# Substitutions in a minibinder against a Sphingomonas KfrA domain protein

The target was a KfrA N-terminal DNA-binding domain-containing protein from Sphingomonas, possibly a single domain of it.

Target sequence: MTPELLKLKQATAEMIKGVGGVEAAATFCRVGKSTLSDAQSWRRPEVFVALDVVADLEPLARDRTGWPHVTRALCTAMGGVFVPLPEAQATRGDLLTLLAAKARESSELTEAAIACCTAVDGDPAARAAAARRAIKELDDVVAVVMTMRAELETLEGGN

Starting minibinder, 80 residues: SKFDPLRNFLSRLVPDFEDSEPSQRILGLIQRAILRALRRARDSSDGDDRALAERLIAILQRPDPAAAFREILRILEALQ

Structure prediction before any mutation:
């Protein structure tokens, strides 16, 4: 089994845990416990869940860290990253508010990046912690940017 | 009961609404998954279990998914 397929198995297991385990997951999709158990097992390398099953289960695993699990693993396997799209409600006031949020999140990212650069000269554990904080701030910037994109698309349509 | 997985899931979901309500897109995805489970329970049940499934389906089809989830949880907790 390739490393990518093993990561898909691991992501499937995380999704099923997020739903509440194999027995709980079986109540919310069309496949049974045996298929779900095999799908998360490296000992059954040929067994995976269909995309419709992933679509049914991913939303139910929302509370578990790393969500959406299988979706992120597929994006990584393709050389990409998952970015959630916001629901857009475009108005001129909303865009100006988003510009202010972007400026704020960009400043927070800059501060976190400086802290990460400073920690590079020090304790490796402090560097890892600073890097985690900087990634979190980067993700916040990406979220604002994607919301702005949705607003601009609404304006492009002339509404 | 056959509704225990649904009650357990909703008991984790609904309290989080005050801190971080899911987007309408995510609420819609959750609604569809629950509706599928309830229709399967309806079709495989008779008597009181079938009537309960039909009642929960009707609640879930209301325009406000978050309110429907709260009401369904309340009903399932009361029957426990």

The site comprised two mostly helical stretches of the target, one carrying V19, T27 and F28, the other D56, P59 and L60, with R62, D63 and W67 in the following loop. The binder faced them with two helices and the loop that joins them.

All structures and outcomes here were computed and remain unverified by experiment. Each variant carried one substitution and was compared with the template, meaning the best design up to that point.

## The hydrophobic patch and the connecting loop

The first variant changed F to Y at position 9, in the binder's first helix, where the phenylalanine rested against target F28 and L60. With tyrosine in place, the binder was predicted to match the template, which stayed as it was. The ring kept both contacts and added a hydrogen bond to the L60 backbone. That bond may only have repaid the cost of taking a hydroxyl out of water.

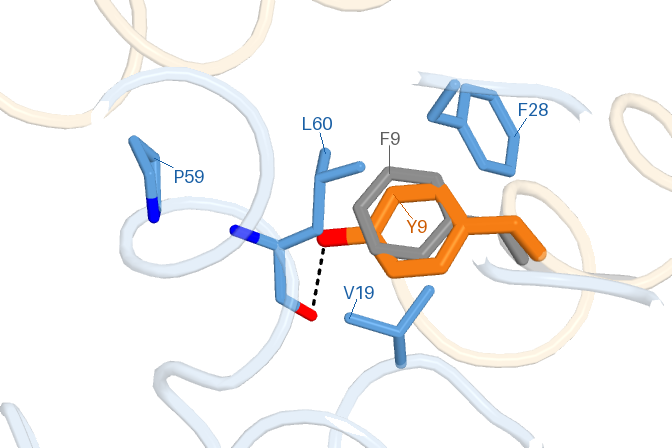
F to Y at binder position 9, with the old side chain in gray, the new one in orange, and target V19, F28, P59 and L60 in blue. Throughout, dashed lines are the polar contacts of just the one model drawn; the text goes by what most predictions agree on, which may be fewer bonds.

In the binder's loop, E to P at position 21 replaced a glutamate that only grazed target R62. The modelled complex was tighter, and this variant became the template. The backbone at P21 hydrogen-bonded to R62, while binder D16 traded an unfavorable approach to target D63 for a salt bridge with R62. Proline restricts the backbone, so it plausibly held the loop in a shape suited to this arginine.

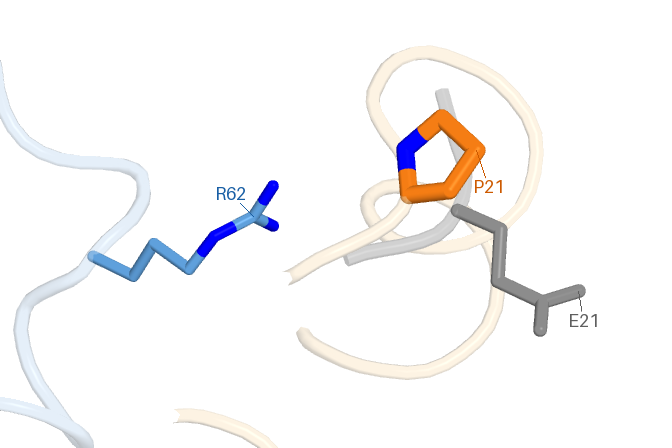
E to P at binder position 21, beside target R62.

Next came I to V at position 34, in the second helix, where the isoleucine had no consistent contact with the target. For this variant, predicted binding improved, and V34 was carried forward. The valine just brushed target F28, and a hydrogen bond from binder S20 to target R62 disappeared. These contacts do not explain the gain.

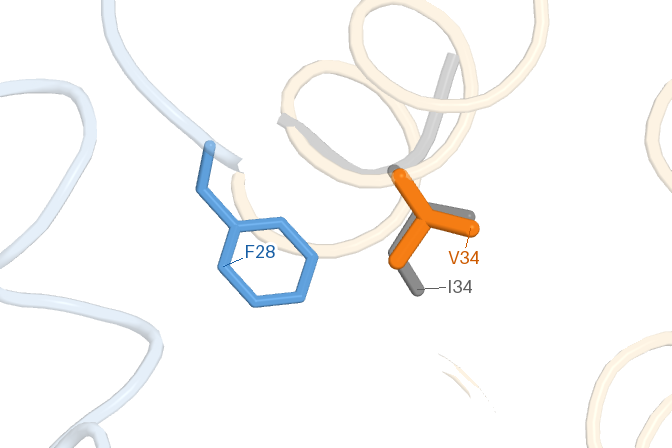
I to V at binder position 34, with target F28.

Back in the loop, S to Y at position 23 put a large aromatic group where serine had lightly touched target E87. In the model, this rendered the binder far less sticky toward the target, and serine stayed. Yet the tyrosine lay against target L85, P86 and E87 and hydrogen-bonded to the L85 backbone, while binder R32 gained a salt bridge with target D56. Accommodating the ring may have strained the loop, a cost the added contacts would not reveal.

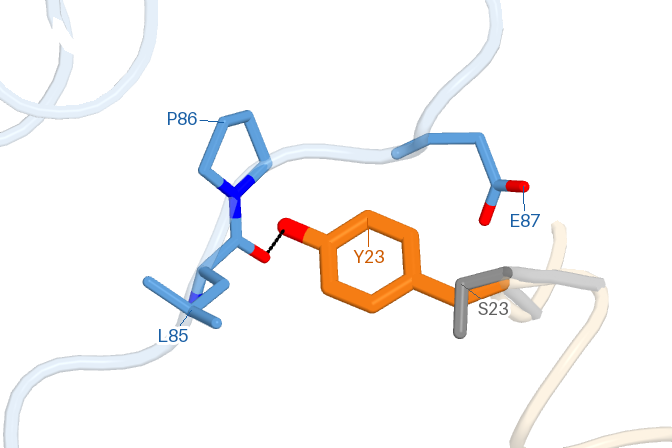
S to Y at binder position 23, with target L85, P86 and E87.

The substitution F to V at position 9 removed the ring that sat on target F28 and L60. Following this change, computed binding was enhanced, and V9 joined P21 and V34 in the template. Valine kept both partners and also reached target V19. Binder P5 now met target A24 and F28, and binder L13 met L60, although binder L6 left F28. A compact aliphatic side chain probably let the first helix settle more comfortably on the patch.

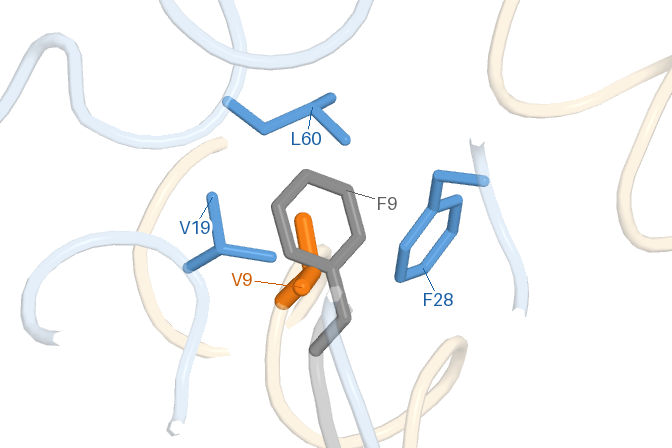
F to V at binder position 9, among target V19, F28 and L60.

With V to F at position 34, a residue at the fringe of target F28 became much larger. The binder was expected to perform on a par with the template, so valine remained. The phenylalanine packed against target F28 and L60, but binder P5 lost F28 and binder V9 lost target V19. New packing on one helix may have been offset on the other. Since both valine and phenylalanine served here, size alone cannot account for the earlier gain over isoleucine.

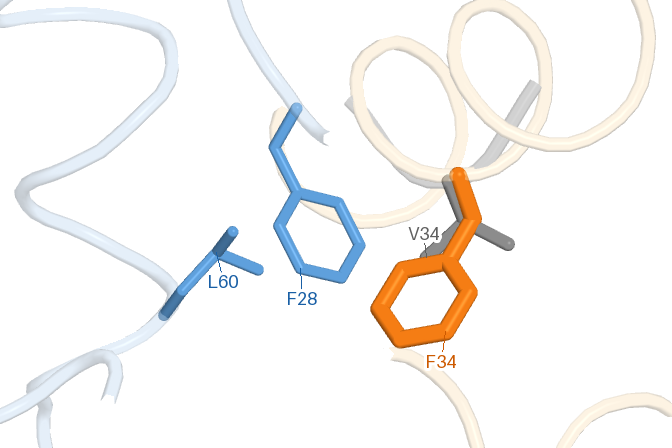
V to F at binder position 34, with target F28 and L60.

Then V to Y at position 9 replaced the valine lying among target V19, F28 and L60. The predicted complex was far looser, and V9 was retained. Tyrosine again touched F28 and L60 and bonded to the L60 backbone, but binder R12 lost its own bond to that backbone, and binder P5 came away from target A24 and F28. The ring seems to have undone the seating that valine allowed, giving this template more to lose than the starting design had.

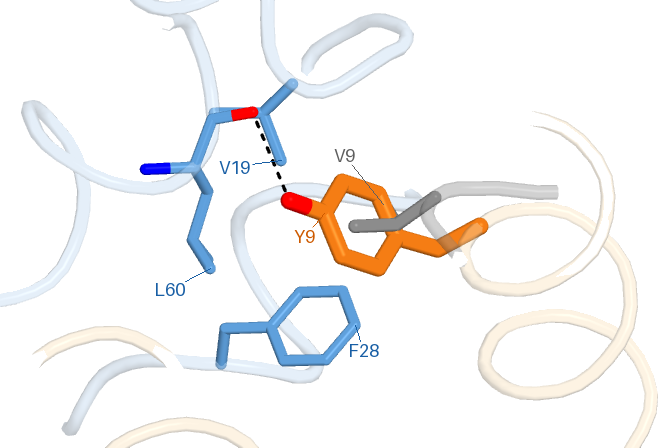
V to Y at binder position 9, among target V19, F28 and L60.

## The flanks of the helices

On the second helix, R to K at position 40 exchanged an arginine that hydrogen-bonded to the backbone of target A26 and C29. For the lysine variant, predicted binding was unchanged, and the template stood. Lysine bonded to the same two residues, suggesting that either long, positive donor could satisfy these backbone groups.

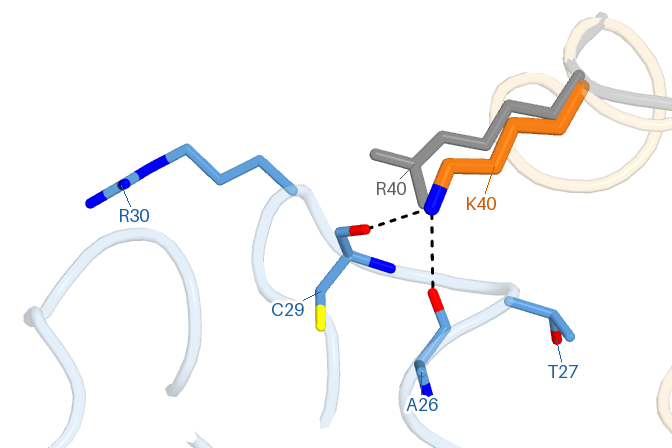
R to K at binder position 40, with target A26, T27, C29 and R30.

On the first helix, L to F at position 13 enlarged a side chain nestled against target L60 and D63. This made the modelled binder less sticky, and leucine was kept. Phenylalanine held on to L60 alone. Binder R12 lost its bond to the L60 backbone, and binder D16 lost its contacts with target R62 and D63. The rigid ring was probably too bulky to fit here without disturbing its surroundings.

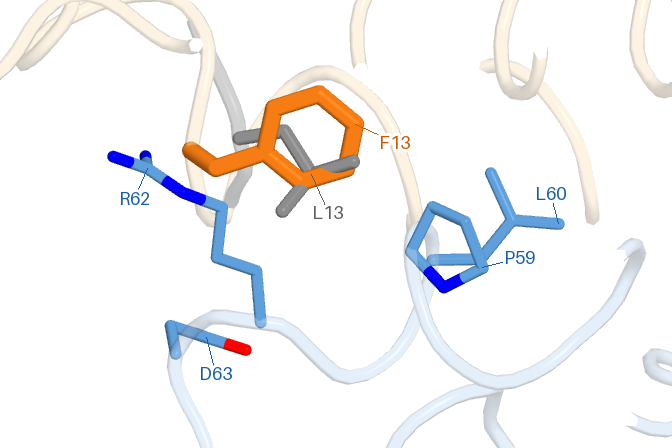
L to F at binder position 13, with target P59, L60, R62 and D63.

About a turn further along, D to Q at position 16 neutralized an aspartate that formed a salt bridge with target R62 and lay against D63. Afterward, computed binding was unaltered, and the substitution was set aside. Glutamine made only glancing contact with D63. The bridge apparently contributed little on balance, as is common for ion pairs that compete with water.

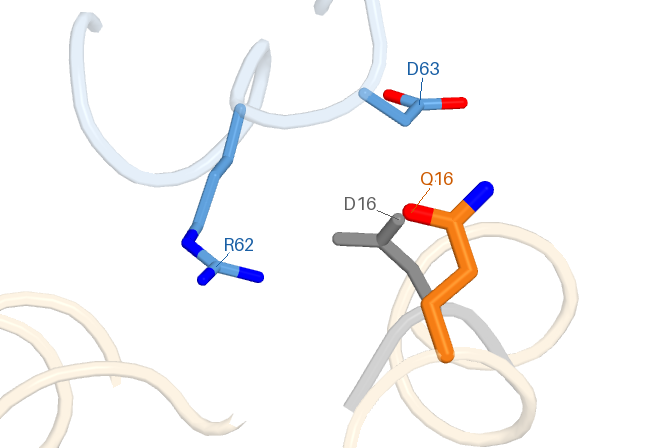
D to Q at binder position 16, with target R62 and D63.

## The loop facing target R62 and E87

The substitution P to A at position 22 removed a proline that leaned on target R62. With alanine in place, the binder was predicted to equal the template, which kept its proline. Alanine sat at the edge of target P86 and E87, and binder I26 now contacted R62. The first helix lost some contacts, and binder E18 came near the like-charged target E87. The binder appears to have shifted into a different but comparable fit.

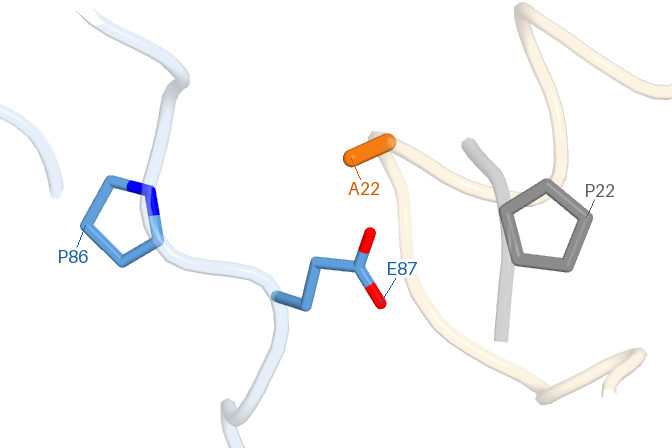
P to A at binder position 22, with the old binder superimposed on the new pose near target P86 and E87.

Next door, S to N at position 23 revisited the serine that skimmed target E87. The modelled complex was about as tight as before, and the template was unchanged. The new residue made a backbone hydrogen bond with E87, to no evident benefit. A small polar side chain was presumably easier for this loop to accommodate than tyrosine had been.

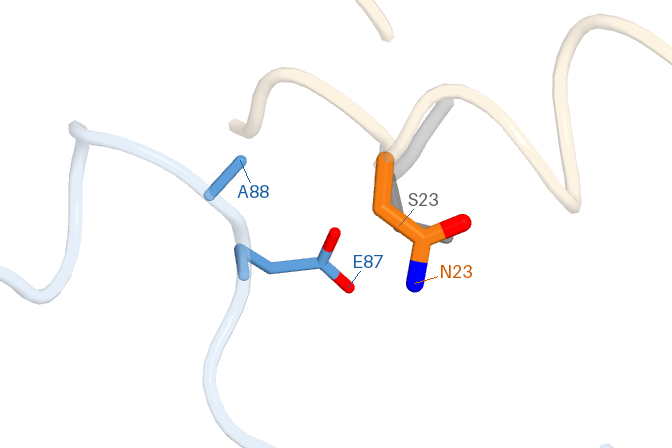
S to N at binder position 23, with target E87 and A88.

With S to D at position 20, a charge replaced a serine that hydrogen-bonded to target R62 through both backbone and side chain. Binding was predicted to persist at the same level, so serine stayed. Aspartate kept the backbone bond and formed a salt bridge with R62, while binder D16 lost its bridge to that arginine and its contact with target D63. One ion pair had probably just replaced another.

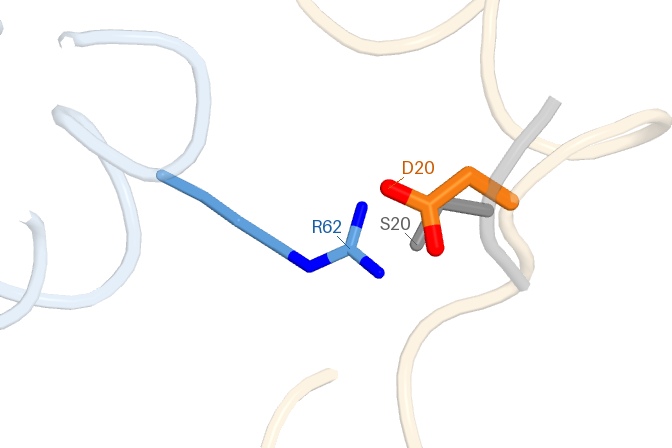
S to D at binder position 20, beside target R62.

## The face of the first helix

The substitution V to L at position 9 lengthened the side chain touching target V19, F28 and L60. It left the binder no more or less sticky in the model, and valine was retained. Leucine packed against F28 and L60 without V19, so that contact was unlikely to be the whole of valine's advantage. Taken together, the variants here suggested a preference for aliphatic side chains over aromatic rings.

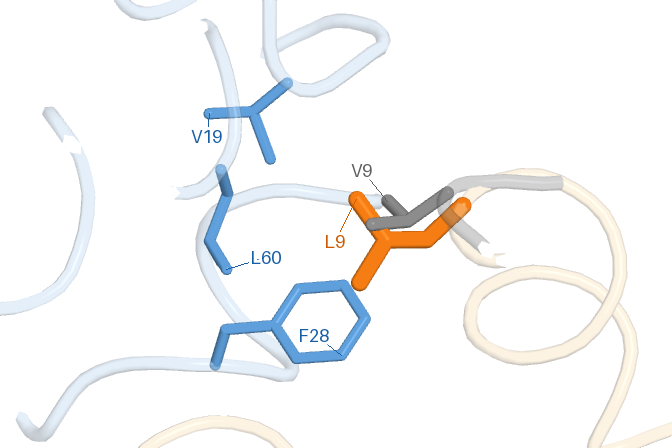
V to L at binder position 9, among target V19, F28 and L60.

Then L to S at position 13 trimmed the leucine resting on target L60 and D63. Following this substitution, predicted binding was essentially unaltered, and the template stood. Serine scarcely reached L60, and binder R12 lost its bond to the L60 backbone. Set beside the phenylalanine result, this implied that leaving space here cost less than overfilling it.

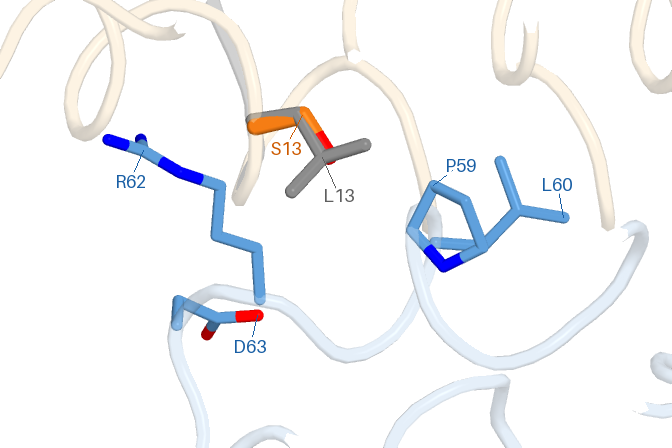
L to S at binder position 13, with target P59, L60, R62 and D63.

The change R to N at position 12 shortened an arginine that hydrogen-bonded to the backbone of target G18, V19 and L60 and formed a salt bridge with D63. With asparagine there, the binder matched the template in the prediction, and arginine was kept. Asparagine merely rested against D63, and binder D16 lost its bridge to target R62, which binder L13 now touched. Perhaps the arginine's bonds had only just paid for immobilizing and desolvating a long, charged side chain.

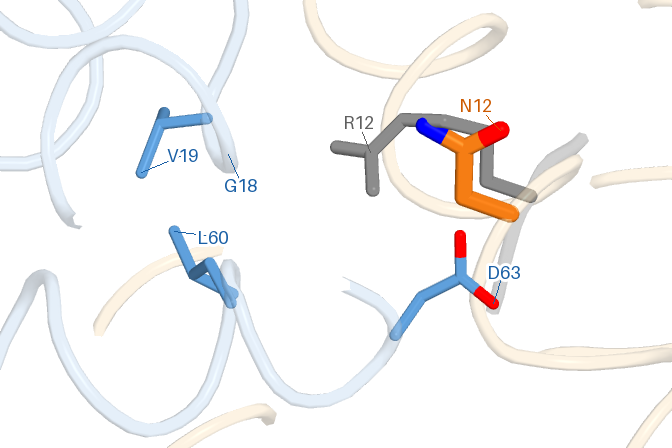
R to N at binder position 12, with target G18, V19, L60 and D63.

## The target surface from A55 to W67

In the second helix, A to R at position 33 put a long, positive side chain where alanine had sat against target L60. The resulting complex was computed to be neither tighter nor looser, and alanine remained. Arginine kept the L60 contact, formed a salt bridge with target D56 and bonded to the backbone of target A55. However, binder I30 lost L60 and binder P5 lost target F28, so the polar gains may have been paid for in packing.

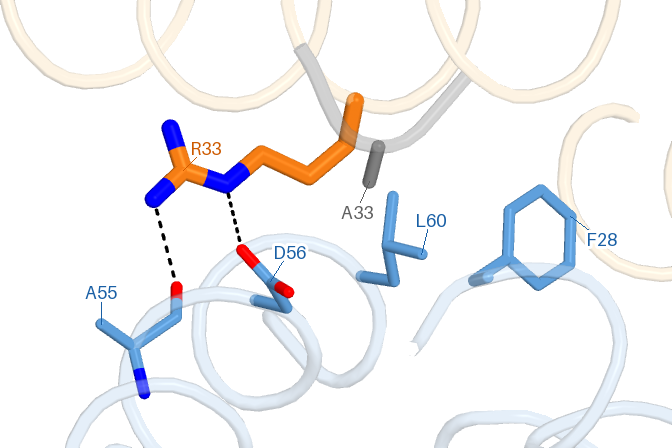
A to R at binder position 33, with target F28, A55, D56 and L60.

The substitution I to V at position 26 took one carbon from the side chain lying on target W67. For this variant, expected binding held steady, and the template kept isoleucine. Valine made only marginal contact with target P59, R62 and W67, suggesting that close packing against the tryptophan was not essential.

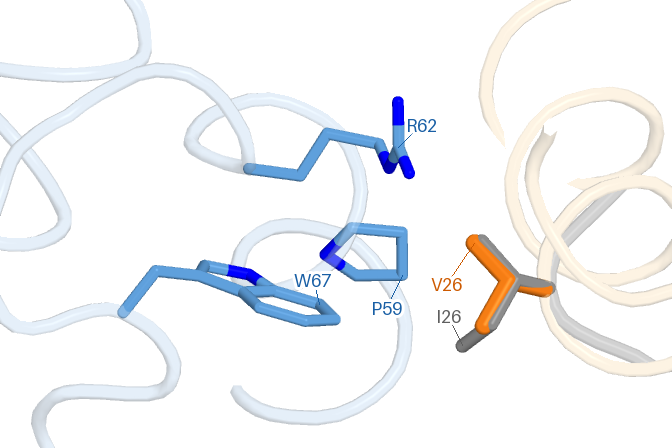
I to V at binder position 26, with target P59, R62 and W67.

In the first helix, F to I at position 17 replaced a ring that hardly reached target R62. The modelled binder was about as sticky as the template, and the substitution was not adopted. Isoleucine touched R62 just as lightly, so this position was probably too peripheral for the exchange to matter.

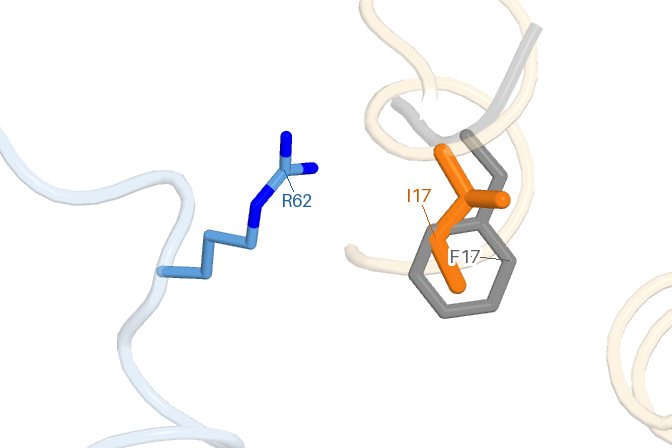
F to I at binder position 17, beside target R62.

## The whole interface

The best design combined E to P at position 21, I to V at position 34 and F to V at position 9. It was predicted to bind far better than the starting design, and its interface was modelled with confidence.

Final sequence: SKFDPLRNVLSRLVPDFEDSPPSQRILGLIQRAVLRALRRARDSSDGDDRALAERLIAILQRPDPAAAFREILRILEALQ

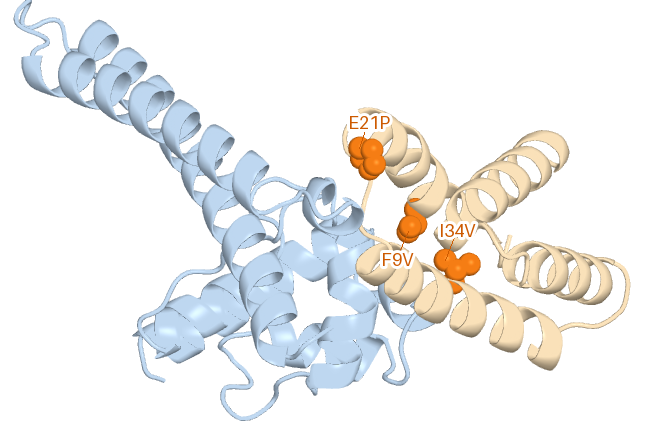
The final complex, with the target in pale blue, the binder in pale orange and the side chains that differ from the start as orange spheres.

The predictions favored a binder that covered target F28, P59 and L60 with modestly sized nonpolar side chains: P5, V9 and L13 from the first helix, and L29, I30, A33 and A37 from the second. Position 9 showed the clearest preference, for valine or leucine. Proline was favored over glutamate at loop position 21, and valine over isoleucine at position 34, where phenylalanine also served.

Around that center, binder R32 and R36 paired with target D56, although neither was varied. Arginine or lysine at position 40 reached the target backbone at A26 and C29, while binder R12, D16 and S20 engaged target R62 and D63. Those three each tolerated a polar replacement, and extra hydrogen bonds or salt bridges were no reliable route to tighter predicted binding. Above all, the predictions favored keeping aromatic bulk away from binder positions 9, 13 and 23.